A tryptophan on one of the target's strands is the landmark of this site, with a loop tyrosine and a polar N-terminal stretch nearby. The target is an ASCH domain-containing protein from the Microgenomates group, and the binder is an antibody Fv. All structures and binding outcomes here are computed predictions, not measurements.

Target: MDKQSNVIGFAPNLVPLIKKGTKTLTYRVGDKYGYLKVGDKILFKNSENNKVVGELEITETNWTTFKDLPIDRQGHEIYPSKQAQKDTFKKYYKQDIKDNEPILVLGFKLLTLQKGN

Starting Fv: VH: DVQLQESGPSLVKPSQTLSLTCSVTGDSISNWYWSWIRKFPGNRLEYMGYVLNDGNSYYNPSLKSRISITRDTSKNQYYLDLNSVTTEDTATYYCANVNLDYWGQGTLVTVSA VL: DIVLTQSPATLSVTPGNSVSLSCRASQSIKFPLHWYQQKSHESPRLLIKFASQLESGIPSRFSGSGSGTDFTLSINSVETEDFGMYFCQQAYQQPWTFGGGTKLEIK

The predicted pose of the binder on its target:
Amino acid sequence: MDKQSNVIGFAPNLVPLIKKGTKTLTYRVGDKYGYLKVGDKILFKNSENNKVVGELEITETNWTTFKDLPIDRQGHEIYPSKQAQKDTFKKYYKQDIKDNEPILVLGFKLLTLQKGN
Amino acid sequence: DVQLQESGPSLVKPSQTLSLTCSVTGDSISNWYWSWIRKFPGNRLEYMGYVLNDGNSYYNPSLKSRISITRDTSKNQYYLDLNSVTTEDTATYYCANVNLDYWGQGTLVTVSA
Amino acid sequence: DIVLTQSPATLSVTPGNSVSLSCRASQSIKFPLHWYQQKSHESPRLLIKFASQLESGIPSRFSGSGSGTDFTLSINSVETEDFGMYFCQQAYQQPWTFGGGTKLEIK
């Protein structure tokens, strides 16, 4: 896995939500995106085909724990329970997720779409 | 598998510009963000700044009017320019990725008349 | 700027004994507090991320703990290759800052 990246990926089903502006939050384990600050710009891609879709502006950066991470915050897809959230993170990161796991909360808005999108 | 190597002068006179190069192998510099750090005599470390893709940079406020970090993707290199140096800029200079996982070996630069 | 104060400045230890190194922050840090080792004539080496997450390839005798303003790096049964400088670093607020370091030396 890369230890840093200048592009941020989303599952294909989330890309339309970003374009509509209904998805404005993402939660990330580790420090891969820990360099980002409010006002920074980052390209985003469809993680299935690796095609760049557009550019986001960061509107929020906060560190929290998995325990304190909400399951139903506006701007993020909703988890039916804390255990469902844990299971999703375990599947994505292929590791156990402890209650005290540091979680980066990134808020964002769409700036531009790549030509042809 | 990413490797970084600093190069440049080991001696710079006061009031001149200190210019260093970081050569990167193992990946394209356009895939990563890059920083410079320095270690003064007496073991004090200072995070100098980083360059992001396409013109966005962060510089430590202690250096903001004197520092420039730039890159050349065709050479797979990025650069530090520090203007108007004094003897207080004598340090070992390191290049690193922005999250400080990969470091170069460091190069000592002495500022002396 | 967030000031990180490391203590002691120098710690003398006989190999085989255990030690703890302290890092205190001037304000609360929510998680990105990291530890580096630097041996003579080498670059810094990342040991621990987020106060307690040991990096791949780092011996298990190293561990970290703490939160908020008080952080500790522990080395269980110090080995001769462990002597050198140890730095804490915060990545919570720009500018990112380092502690002044603790020199671990043979007693």
């Amino acid at each position: 896995m890369d230890k840093q990246s200048n592009v941020i990926g989303f599952a294909p089903n989330l890309v339309p939500l970003i374009k509509k502006g209904t998805k404005t939050l993402t939660y990330r384990v580790g420090d891969k995106y820990g360099y980002l600050k409010v006002g920074d710009k980052i390209l985003f891609k469809n993680s299935e085909n690796n095609k760049v879709v557009g550019e986001l502006e960061i509107t929020e950066t906060n560190w929290t724990t998995f325990k304190d991470l909400p399951i139903d915050r506006q701007g993020h897809e909703i988890y039916p329970s804390k255990q469902a959230q844990k299971d999703t993170f375990k599947k994505y990161y292929k590791q156990d997720i402890k209650d005290n796991e540091p979680i980066l909360v990134l808020g964002f808005k769409l700036l531009t779409l790549q030509k042809g999108n | 598998d990413v490797q970084l190597q600093e190069s440049g002068p080991s001696l710079v006179k006061p009031s001149q510009t200190l210019s260093l190069t970081c050569s990167v192998t193992g990946d394209s510099i356009s895939n990563w963000y890059w920083s410079w750090i320095r270690k003064f005599p007496g073991n004090r470390l200072e995070y100098m700044g980083y360059v992001l893709n396409d013109g966005n940079s962060y510089y430590n406020p202690s250096l903001k009017s004197r520092i420039s970090i730039t890159r050349d993707t065709s050479k797979n290199q990025y650069y530090l320019d520090l203007n108007s140096v004094t003897t207080e800029d004598t340090a070992t200079y390191y290049c690193a990725n922005v999250n400080l996982d990969y470091w170069g070996q460091g190069t000592l630069v002495t500022v002396s008349a | 700027d967030i000031v990180l104060t490391q203590s002691p400045a120098t710690l003398s230890v006989t190999p085989g004994n255990s030690v703890s190194l302290s890092c205190r922050a001037s304000q609360s840090i929510k998680f990105p507090l990291h530890w580096y080792q630097q041996k003579s004539h080498e670059s810094p080496r990342l040991l621990i991320k987020f106060a307690s997450q040991l990096e791949s390839g780092i011996p298990s005798r190293f561990s970290g703990s703490g939160s908020g303003t008080d952080f500790t790096l522990s080395i269980n049964s110090v080995e001769t290759e462990d002597f050198g400088m140890y730095f804490c670093q915060q990545a919570y607020q720009q500018p990112w800052t380092f502690g002044g370091g603790t020199k671990l030396e043979i007693k």

Numbering runs sequentially along each chain, without an antibody scheme. Binder residues are marked heavy or light, and all others belong to the target. At the start, light F31, P32 and F50 gather around target W63, while heavy Y33 and light W96 meet target Y35.

The first variant, light P32V in CDR-L1, is predicted to bind far better than the start and becomes the running best. Valine lies against W63 just as proline does, so the gain may reflect a better fit or a less constrained loop. Elsewhere, heavy Y33 and heavy N99 gain hydrogen bonds to the backbone of N6 and K32 respectively, while heavy N97 lets go of Q4.

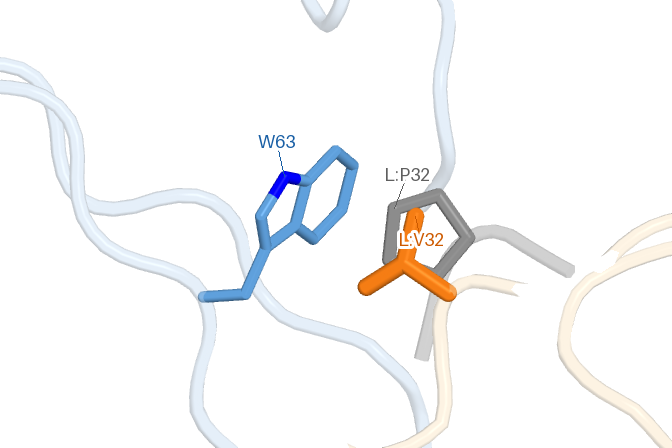
Light P32V beside W63, with the old side chain gray, the new one orange and target residues blue. In every panel, a dashed line is a polar contact in that particular model; the description keeps to bonds found in a majority of the models.

With heavy Y58F and light F50W together, the complex is expected to form less readily, so neither is kept. Heavy F58 still touches K37, and light W50 still covers G30, D31, W63 and P102. Light Q53 loses P102, although light Q94 gains a hydrogen bond to the Y35 backbone. The larger indole may crowd its neighbors, but the effects of the swaps cannot be separated.

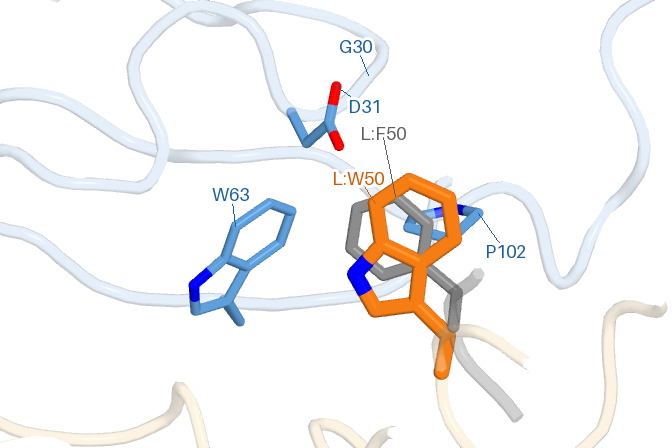
Light F50W among G30, D31, W63 and P102.

Modeling suggests that heavy S30Y in CDR-H1 costs affinity, and it is dropped. Either residue bonds to N6 through its own backbone, so the ring adds no contact. Heavy L52 loses D40 and heavy N99 loses its bond to K32, which may outweigh heavy N97 regaining Q4.

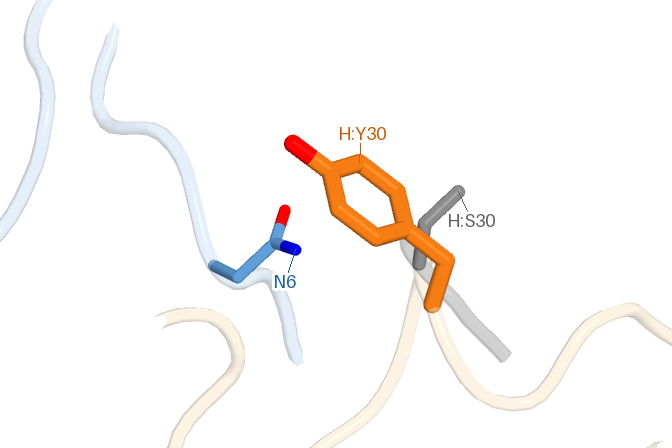
Heavy S30Y next to N6.

For heavy D101E in CDR-H3, the prediction is a decline from the running best. Aspartate only grazes K3, whereas the longer glutamate sits near D31. Repulsion between the carboxylates is a plausible cause, and the aspartate stays.

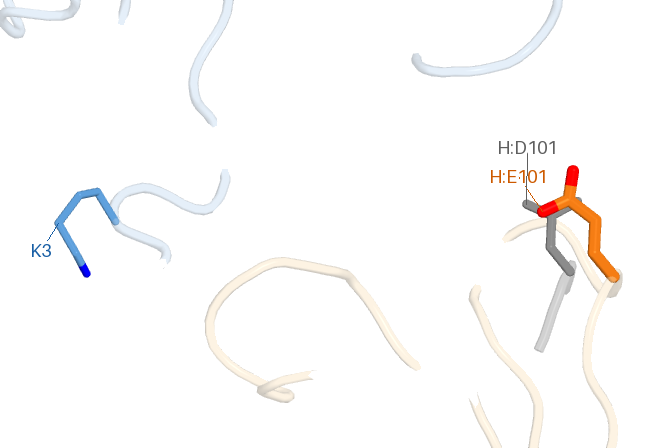
Heavy D101E shown with K3.

If the binder takes heavy W32D and light Q94H, the complex is predicted to form more readily, and both swaps join the running best. In CDR-H1, a bulky ring resting on K3 and Q4 gives way to an aspartate that hydrogen bonds to S5, a reasonable match for this polar stretch. In CDR-L3, a glutamine that only brushes Y35 becomes a histidine that bonds to its backbone and nestles against Y35 and K37. Light Y92 also picks up W63, though CDR-H2 gives up contacts with D40 and Y35. Either swap, or both, could supply the gain.

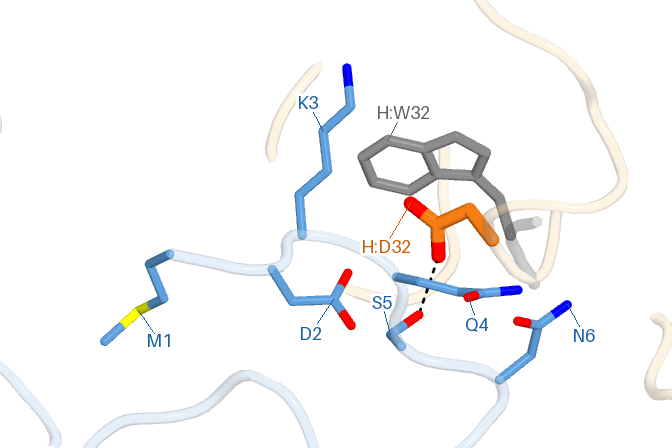
Heavy W32D along the target's N-terminal residues, M1 to N6.

In the model, heavy Y33W loses a great deal of affinity and is discarded. The CDR-H1 tyrosine fits against N6 and Y35 and bonds to the N6 backbone. With tryptophan there is no reliable placement of the binder, so there are no new contacts to read, but the indole may be too large for this spot.

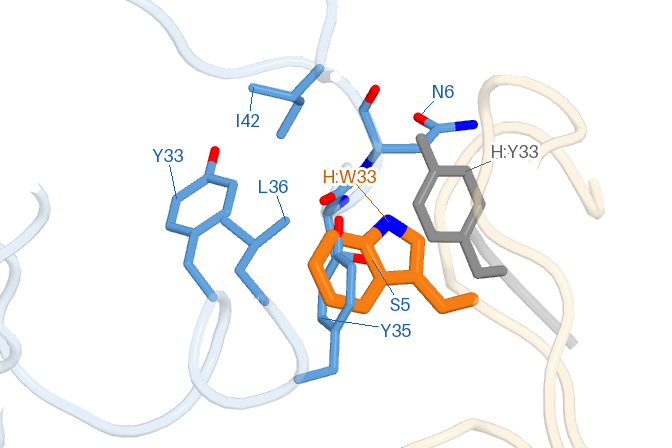
Heavy Y33W laid onto the earlier pose, with target residues including S5, N6 and Y35.

Heavy N31S brings no predicted departure from the running best and is not carried forward. Both small polar side chains merely skim the N-terminal stretch from CDR-H1, so there seems little to gain or lose.

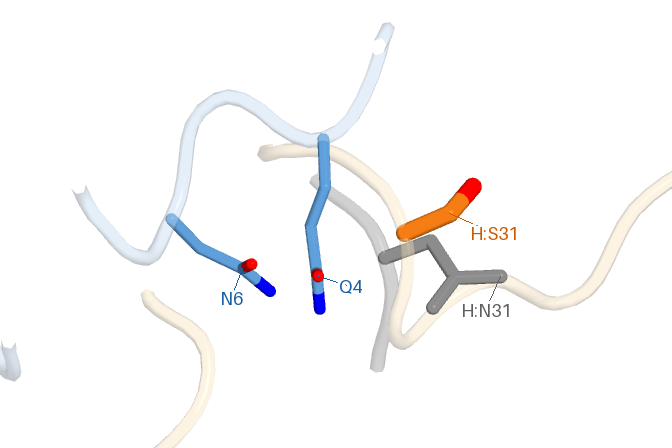
Heavy N31S near Q4 and N6.

Given heavy Y33M plus light F50L, the complex is expected to form far less readily, and the pair is rejected. Aliphatic side chains replace the ring against N6 and Y35 and the ring against G30, D31, W63 and P102, and no trustworthy pose emerges. Losing flat aromatic surfaces is a likely reason, though neither swap can be blamed alone.

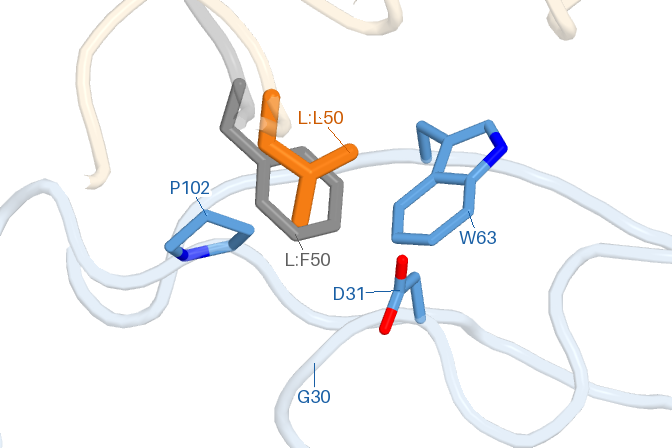
Light F50L laid onto the earlier pose, with G30, D31, W63 and P102.

Modeling suggests that the binder retains its affinity with heavy S30V, so the running best stands. The hydrogen bond to N6 survives, as suits a bond made by the binder's main chain. Light Y92 slips off W63 at no evident cost.

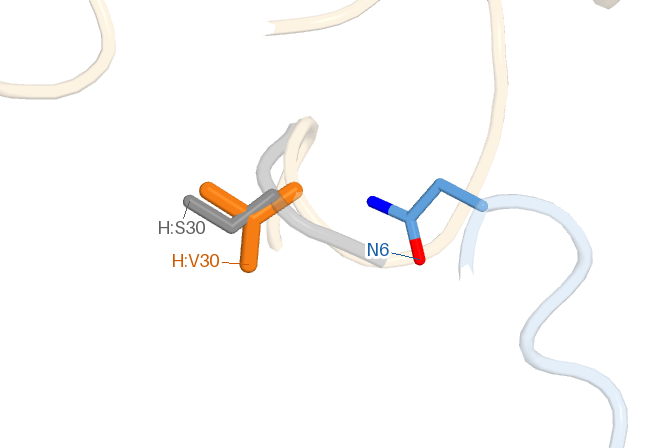
Heavy S30V next to N6.

The predicted affinity for heavy D27V is level with the running best. Neither side chain holds a lasting contact with the target from this part of CDR-H1, which probably explains why removing the charge matters so little. Heavy N56 gains a bond to the K41 backbone without apparent benefit, and the swap is left out.

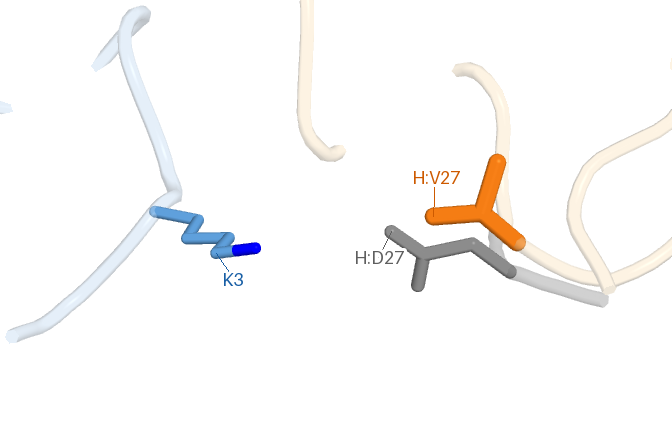
Heavy D27V shown with K3.

Make light F50Y in CDR-L2, and the complex is predicted to form far less readily. The binder shifts: where phenylalanine covers G30, D31, W63 and P102, tyrosine only glances off Y35, L36 and K37, and light K49 no longer rests against D31. The only addition is a hydroxyl, so the original niche presumably lacks either room or a polar partner for it. Phenylalanine stays.

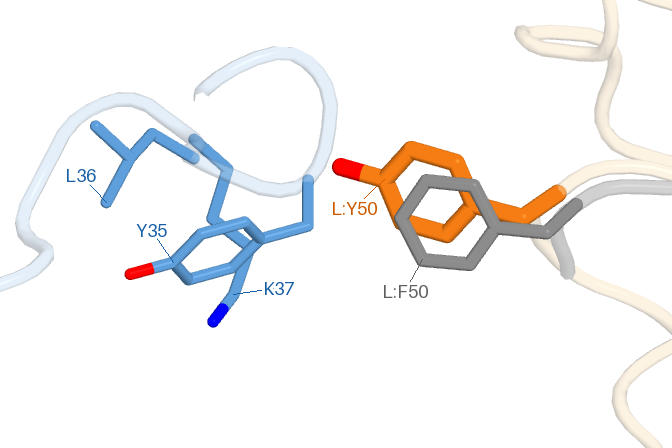
Light F50Y with Y35, L36 and K37, the old binder laid onto the new pose.

With light W96L in CDR-L3, modeled affinity falls steeply, so tryptophan is retained. The indole lies across G34 and Y35, while leucine keeps no stable contact, probably because it is too short. Light H94 also loses its packing against Y35 and light Y92 leaves W63, suggesting that the tryptophan helps seat the whole loop.

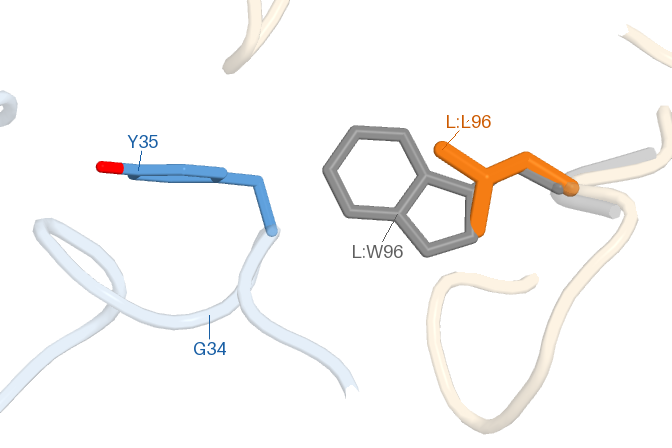
Light W96L facing G34 and Y35.

For heavy S30H, the computed result matches the running best, which stays unchanged. The backbone bond to N6 is replaced by a hydrogen bond to Q4, apparently an even trade.

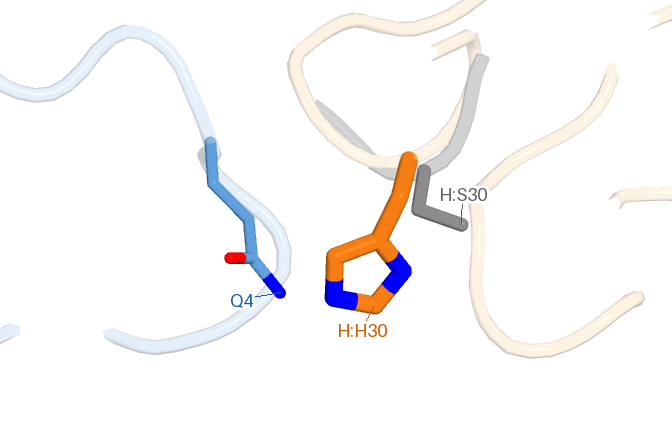
Heavy S30H with Q4, the old binder laid onto the new pose.

If the binder carries heavy Y33H, the complex is expected to form more readily, and this variant becomes the running best. Histidine gives up tyrosine's bond to the N6 backbone but still touches N6 and Y35, adds S5, and hydrogen bonds to Y35. Heavy N53 now engages S5 and heavy L52 returns to Y35, while heavy S30, D32 and V98 lose their links to target N6, S5 and Y35 respectively. A compact polar ring may let CDR-H2 settle closer, which would also fit the poor showing of tryptophan here.

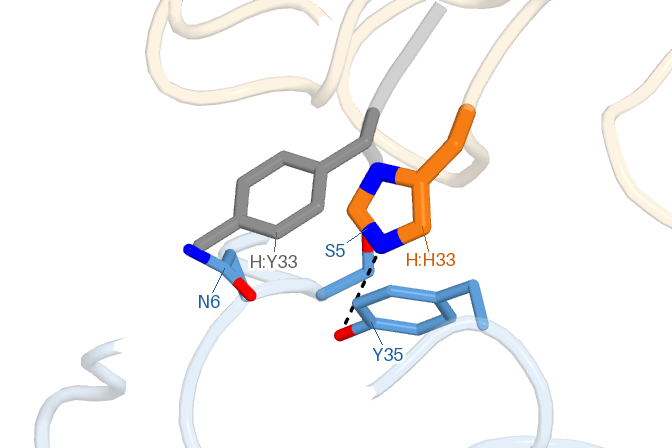
Heavy Y33H among S5, N6 and Y35.

Modeling suggests that affinity holds steady with heavy D54E in CDR-H2, and the swap is not adopted. Aspartate touches and bonds to N6, whereas glutamate finds no consistent partner, and heavy N53 loses its hold on S5 and N6. The contacts do not explain why these losses are tolerated.

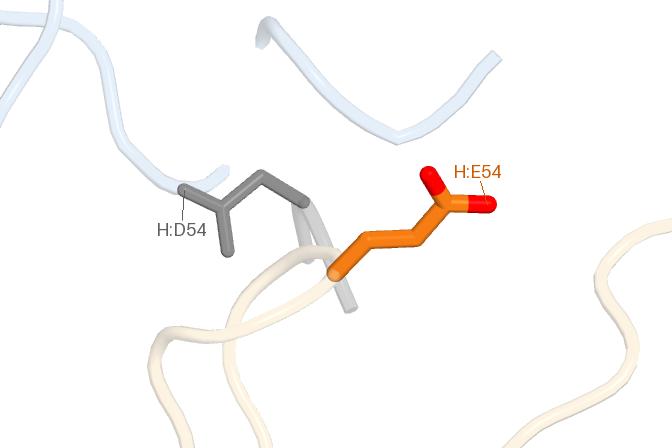
Heavy D54E, the old binder laid onto the new pose, with no target residue close enough to draw.

The best design overall combines heavy W32D and Y33H with light P32V and Q94H, and it is predicted to bind far better than the start.

Final Fv: VH: DVQLQESGPSLVKPSQTLSLTCSVTGDSISNDHWSWIRKFPGNRLEYMGYVLNDGNSYYNPSLKSRISITRDTSKNQYYLDLNSVTTEDTATYYCANVNLDYWGQGTLVTVSA VL: DIVLTQSPATLSVTPGNSVSLSCRASQSIKFVLHWYQQKSHESPRLLIKFASQLESGIPSRFSGSGSGTDFTLSINSVETEDFGMYFCQQAYQHPWTFGGGTKLEIK

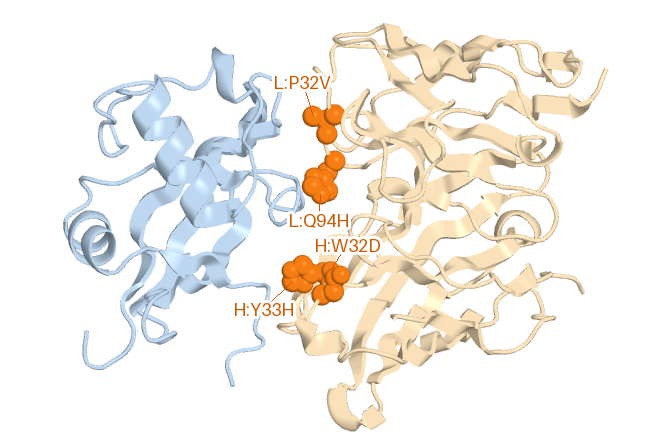
The final complex, with the target pale blue, the binder pale orange and side chains that differ from the start as orange spheres.

So the predictions favor a binder that grips both W63 and Y35. Around W63 and P102, that means nonpolar side chains: light F31, valine at light 32 and plain phenylalanine at light 50, with light K49 forming a salt bridge to nearby D31. Around Y35, they favor a full tryptophan at light 96 and a small hydrogen-bonding ring at heavy 33. Histidine at light 94 and aspartate at heavy 32 are supported only as a pair.

Polar CDR-H2 residues meet S5 and N6, although those bonds appear dispensable, and the swaps tried at heavy 27, 30, 31 and 54 offer no predicted gain. The model argues most strongly against tyrosine at light 50, tryptophan at heavy 33, leucine at light 96, and removing the rings at heavy 33 and light 50 together. It also disfavors tyrosine at heavy 30, heavy Y58F combined with light F50W, and a longer acid at heavy 101 near target D31.